Q: The target is YdcE, a programmed cell death toxin from Gemmataceae: MSAPFQQGRIVWVELLDPQGRNPKRRPAVVLTTSAEIRSDGEVVVAALSSQIDQSPPEVSVEVPWHRNGHPRTKLNRRNVVVCTWLVTVTVRSIRPDDLGGVVPLAELVRVLEIVRSLQNGANQPPPETEANS
The starting binder is a nanobody: QVQLQESGGGLVQAGGSLRLSCAASGSISSFDEVGWYRQAPGKQRELVAHSIAPVSTSYADSVKGRFTISRDNAKNTVYLQMNSLKPEDTAVYYCNAWKIVYGSGGEDYWGQGTQVTVSS

Structure prediction before any mutation:
Amino acid sequence: MSAPFQQGRIVWVELLDPQGRNPKRRPAVVLTTSAEIRSDGEVVVAALSSQIDQSPPEVSVEVPWHRNGHPRTKLNRRNVVVCTWLVTVTVRSIRPDDLGGVVPLAELVRVLEIVRSLQNGANQPPPETEANS
Amino acid sequence: QVQLQESGGGLVQAGGSLRLSCAASGSISSFDEVGWYRQAPGKQRELVAHSIAPVSTSYADSVKGRFTISRDNAKNTVYLQMNSLKPEDTAVYYCNAWKIVYGSGGEDYWGQGTQVTVSS
């Protein structure tokens, strides 16, 4: 039995466009770790877009699809995860009919790596002047 | 604010083993990524190993097959098992945890570091 709310789950939710307008039902992938997901809380998602040409490749991750619906993602057309398009969604607002497929682990890892690199990189050291005490 | 504290470093002969521990002051299951970095004198800090989700791990080429990262969520501790140690593994080893946060993109947490010295 697959967990309905897990990291990597695709959910179909109403999201505003990046300009904060034009609400539409869009697919988005849950990035919040499964251990942090609470029924009375929120999750961070990254929106998917079928407009591939409008998303820079360095911040986009293509996910598997098949014209009859991919067996894991359930997507029936080409989509990318737009790693700069992060939105907070209330868990209670996600109805059972909004649950989609799952982004496979390889693509999910790539999404998380890109999101992290956009936040000033994983190689930032601790302050050099801090002493052990 | 989560704090990370490394332990288990020290002096060891080449070919030996060490196990580093990183105790977190909060739940490590809340982080999207946990990992180990190292910095040798005069060199840039480099990724050694990181863990994304329970089963996804990645290692620097120089340590593959010798080092293993693991988590114990019940103890809020991340481990780095280091086997077949070489003098070039000598460095300060840092624990890192990262989680996604809306708006800012995420939060990074770093430990103070623990020295590992491998003698021939």
Which site matters?

A: A target helix spanning roughly Leu105 to Gln119, the neighbouring stretch from Leu31 to Glu36, and strands carrying Val44 and Leu86 to Thr88. Every structure and binding outcome here is computed, not measured. Numbering is sequential along each chain, with no antibody scheme. The starting nanobody has no reliable pose.

Q: Are the binder mutations Glu33→Arg in CDR1 and Asp108→Leu in CDR3 deleterious together?

A: Yes, they are predicted to be. Two negative charges go, but neither sequence docks convincingly, so contacts cannot say why.

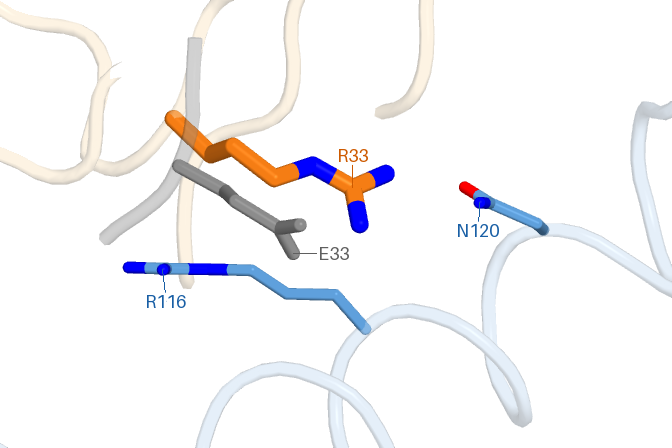
Glu33→Arg near target Arg116 and Asn120, with the old side chain gray, the new one orange and target residues blue. Each close-up shows one of several predicted models, with close polar atoms joined by dashes; a bond that most other predictions lack is treated as absent in the text.

Q: Rate Ile52→Arg in CDR2 with Asp108→Ser.

A: Harmful, by prediction. This pair also makes the binder more positive, and its placement stays too uncertain to blame either mutation.

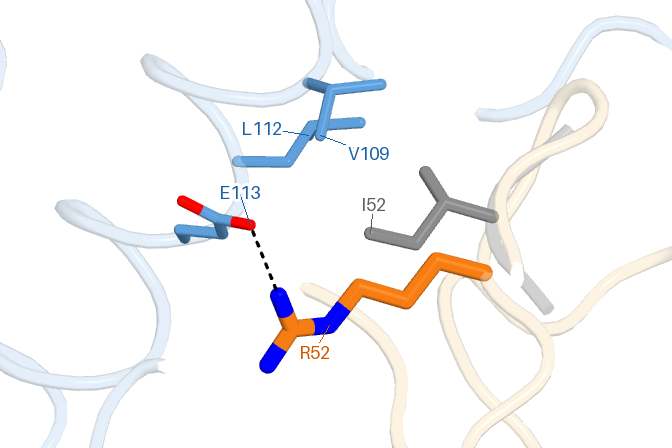
Ile52→Arg with target Val109, Leu112 and Glu113.

Q: Explain what Ser56→Lys in CDR2 and Ile100→Thr in CDR3 do.

A: They impair predicted binding. One adds charge and the other trades hydrocarbon for a hydroxyl, but there are no dependable contacts to compare.

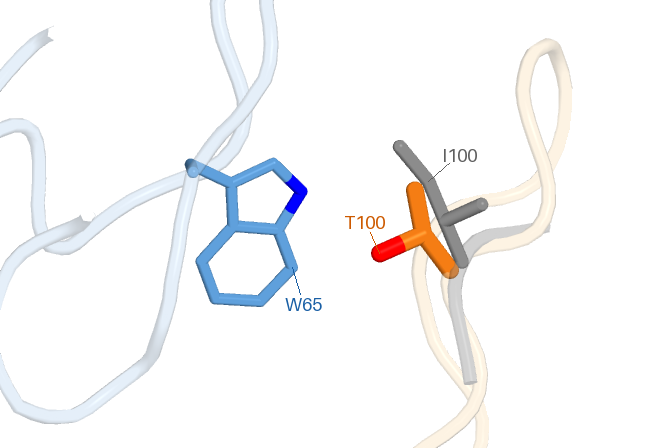
Ile100→Thr near target Trp65, with the old binder laid onto the new pose.

Q: Ile52→Phe alone: helps, hurts or neutral?

A: It hurts, in the model. The larger, aromatic side chain brings no settled pose, leaving the cause open.

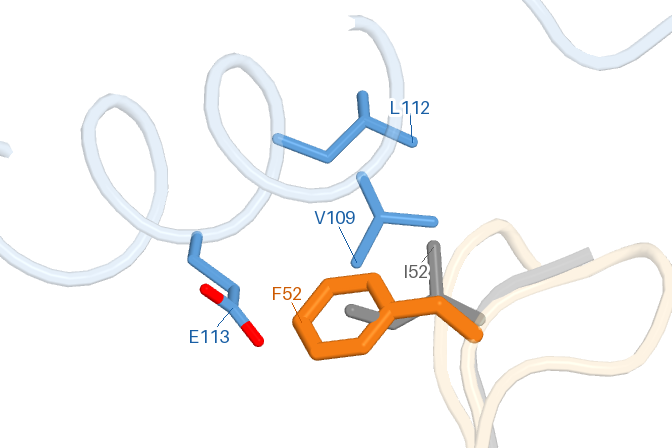
Ile52→Phe with target Val109, Leu112 and Glu113.

Q: What consequence does Ser30→Tyr in CDR1 have?

A: Predicted binding becomes weaker, again with no trustworthy pose to explain it. The starting nanobody remains the parent sequence.

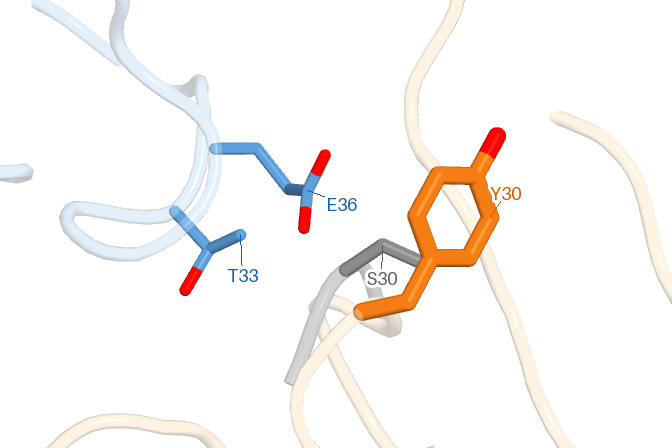
Ser30→Tyr with target Thr33 and Glu36.

Q: Does Tyr102→Thr in CDR3 strengthen or weaken binding?

A: It is predicted to strengthen it. A well-defined pose appears, with the threonine against target Thr88. A short side chain may fit beside that strand where a tyrosine ring cannot. This variant becomes the parent sequence.

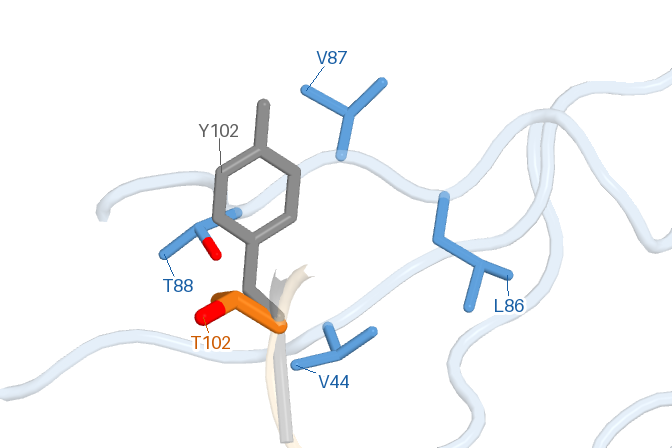
Tyr102→Thr with target Val44, Leu86, Val87 and Thr88.

Q: Is Trp98→Pro in CDR3 deleterious?

A: Yes, severely so in the prediction. The tryptophan lies against Leu112, Val115 and Arg116 of the target helix and hydrogen bonds to its Gln119. With proline, the pose is lost, plausibly because it offers neither that broad surface nor a hydrogen-bond donor.

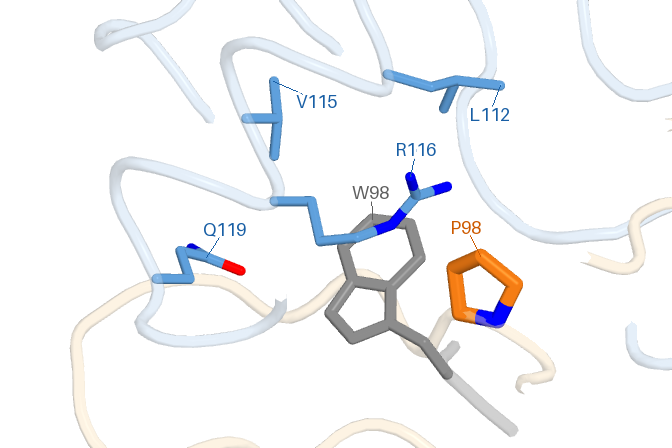
Trp98→Pro with target Leu112, Val115, Arg116 and Gln119.

Q: Rate Gly106→Pro with Asp108→Arg, both in CDR3.

A: Very harmful, the model suggests. In the parent sequence, the glycine backbone hydrogen bonds to target Gln119 and the aspartate forms a salt bridge with target Arg116. The variant has no reliable pose. Proline restricts the backbone and arginine reverses the charge, so either could be responsible.

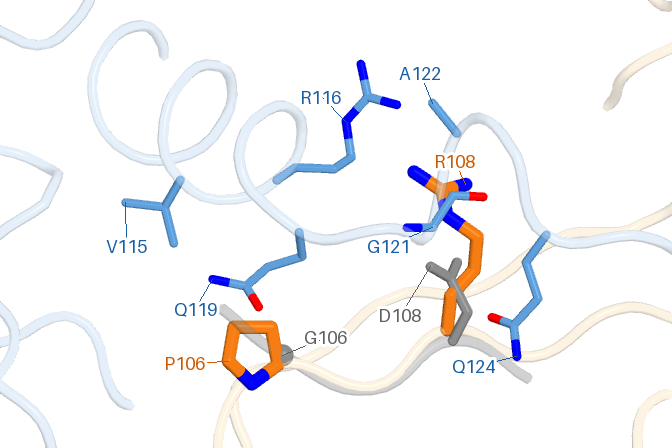
Asp108→Arg and Gly106→Pro near target Arg116, Gln119 and Gln124.

Q: Explain what Asp108→Lys does by itself.

A: It greatly impairs predicted binding. This single mutation is enough to unsettle the pose, probably because it removes the salt bridge and sets a positive charge against target Arg116.

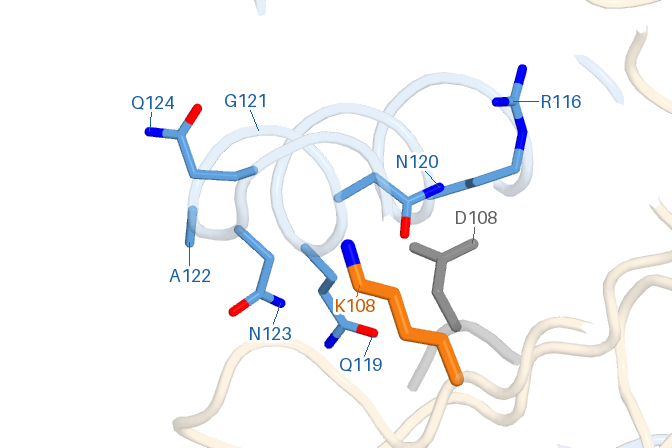
Asp108→Lys near target Arg116, Asn120 and Gln124.

Q: Asp32→Phe in CDR1 with Ile100→Val: helps, hurts or neutral?

A: The pair is predicted to hurt. The aspartate hydrogen bonds to target Gln7 and rests on target Thr33, whereas phenylalanine only grazes Thr33. Isoleucine touches target Leu31, Val44 and Val115, and the shorter valine keeps just the first two. The pose shifts, and binder Lys99 meets target Glu36. The lost hydrogen bond may matter, but this variant cannot separate the two mutations.

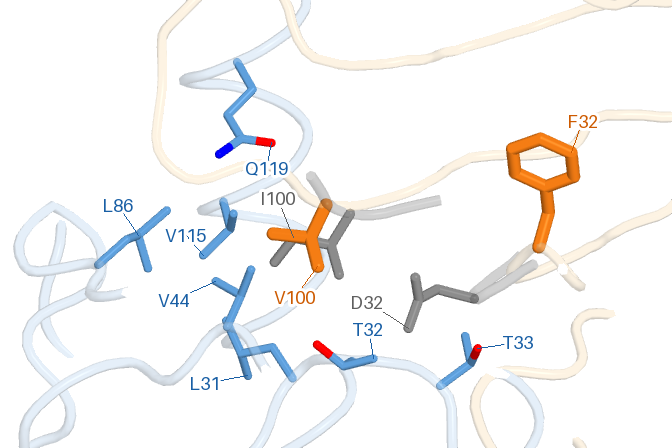
Ile100→Val and Asp32→Phe with target Leu31, Thr33, Val44 and Val115.

Q: What consequence does Phe31→Ile in CDR1 have?

A: Predicted binding becomes much weaker, and the docking turns uncertain. The phenylalanine only brushes target Thr33, so contacts don't explain the loss. Its ring might support the shape of the loop.

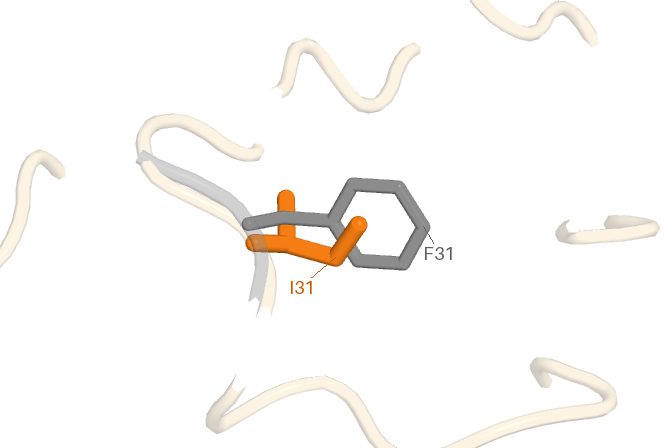
Phe31→Ile, with no target residue close enough to draw.

Q: Does Ser29→Thr in CDR1 with Asp108→Pro strengthen or weaken binding?

A: It is predicted to weaken it sharply, leaving no dependable pose. The serine makes only light contact with target Thr33 and Ala35, while the aspartate pairs with target Arg116. Losing that salt bridge is the likelier cause, given the lysine variant, though the threonine may contribute.

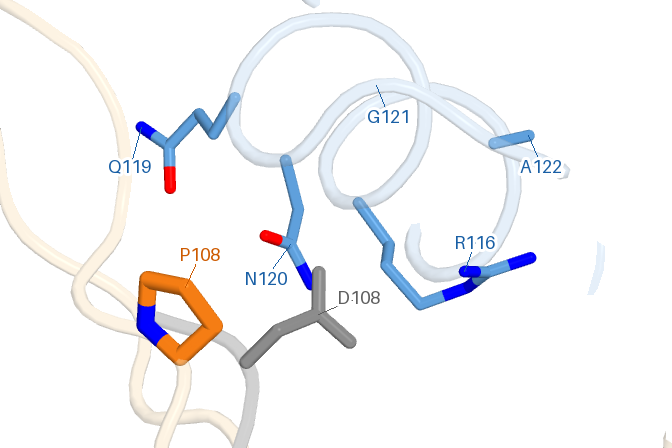
Asp108→Pro near target Arg116, Gln119 and Asn120.

Q: Is Ser30→Thr with Ile100→Lys deleterious?

A: Yes, strongly, according to the model. The serine hydrogen bonds through its backbone to target Thr33 and lies against target Glu36, and the isoleucine sits among target Leu31, Val44 and Val115. The variant no longer docks convincingly. Burying a charge in that hydrophobic patch would be costly, but the lysine is not tested alone.

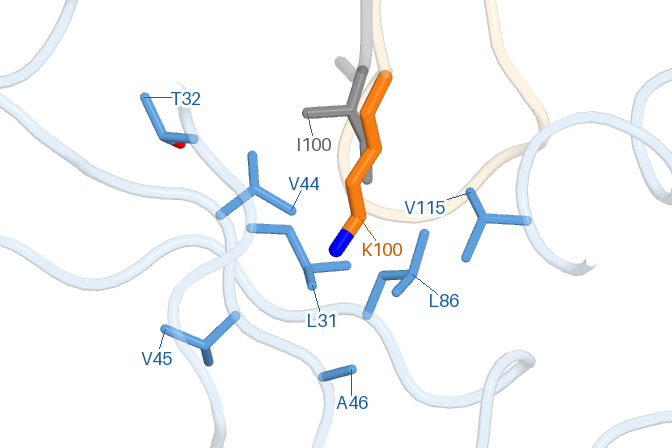
Ile100→Lys with target Leu31, Val44 and Val115, the variant laid onto the earlier design's pose.

Q: Rate Pro54→Asp in CDR2 with Ile100→Val.

A: Beneficial, by prediction, and both are carried into the parent sequence. Proline touches target Leu105, whereas aspartate finds no steady partner. Valine again keeps target Leu31 and Val44 and gives up Val115. Elsewhere, hydrogen bonds form from binder Tyr37 to target Arg116 and from binder Thr102 to target Thr88, so the gain may come from slightly different seating. Neither mutation can claim it alone, but valine's presence here casts suspicion on Asp32→Phe in the earlier pair.

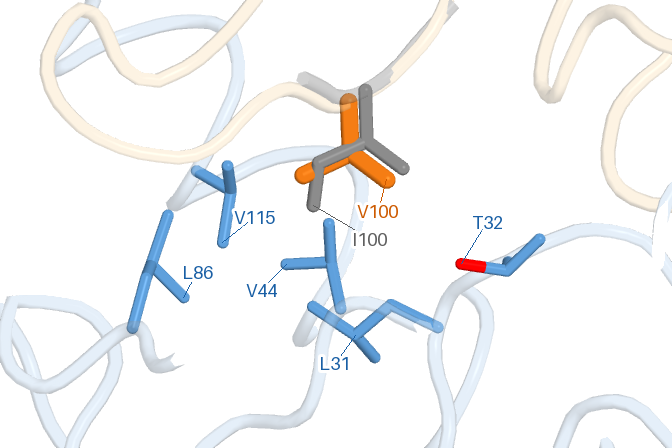
Ile100→Val with target Leu31, Val44, Leu86 and Val115.

Q: Explain what Glu33→Ile does.

A: It enhances predicted binding and is kept. The glutamate's salt bridge to target Arg116 gives way to isoleucine packing against target Leu112 and Arg116. Binder Tyr37 also loses its hydrogen bond to that arginine, and binder Trp110 its contact with target Pro126. Covering the hydrophobic side of the helix seems to outweigh these losses, perhaps because binder Asp108 still balances the arginine's charge.

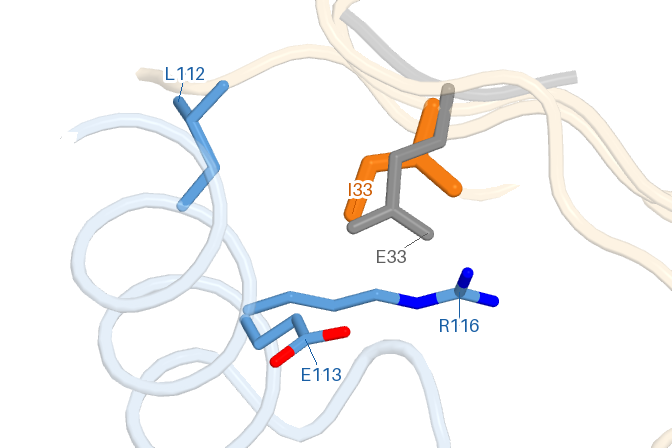
Glu33→Ile with target Leu112, Glu113 and Arg116.

Q: Which design is best overall?

A: The one combining Glu33→Ile, Pro54→Asp, Ile100→Val and Tyr102→Thr, which has a well-defined modelled interface and far better predicted binding than the start: QVQLQESGGGLVQAGGSLRLSCAASGSISSFDIVGWYRQAPGKQRELVAHSIADVSTSYADSVKGRFTISRDNAKNTVYLQMNSLKPEDTAVYYCNAWKVVTGSGGEDYWGQGTQVTVSS

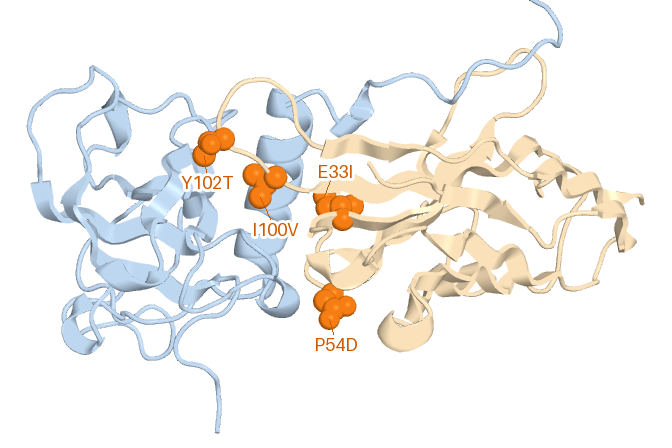
The whole final complex, with the target pale blue, the binder pale orange and side chains that differ from the start as orange spheres.

Q: What does this target want from a binder?

A: The predictions favor hydrophobic cover along the target helix. Binder Trp98 lies on Val115 and Arg116, Ile33 on Leu112 and Arg116, and Ile52 on Val109, Leu112 and Glu113. Beside the helix, they favor compact, uncharged side chains: binder Val100 against target Leu31 and Val44, and binder Thr102 against target Val44 and Leu86 to Thr88.

Polar partners complete the modelled interface. Binder Asp108 pairs with target Arg116 and binder Lys99 with target Glu36, while binder Asp32 hydrogen bonds to target Gln7.

In the binder, the predictions argue against a positive charge at 108, proline at 98, tyrosine at 102 and swapping Phe31 for isoleucine. Lysine at 100 and phenylalanine at 32 also look unfavorable, though each appears only alongside another mutation.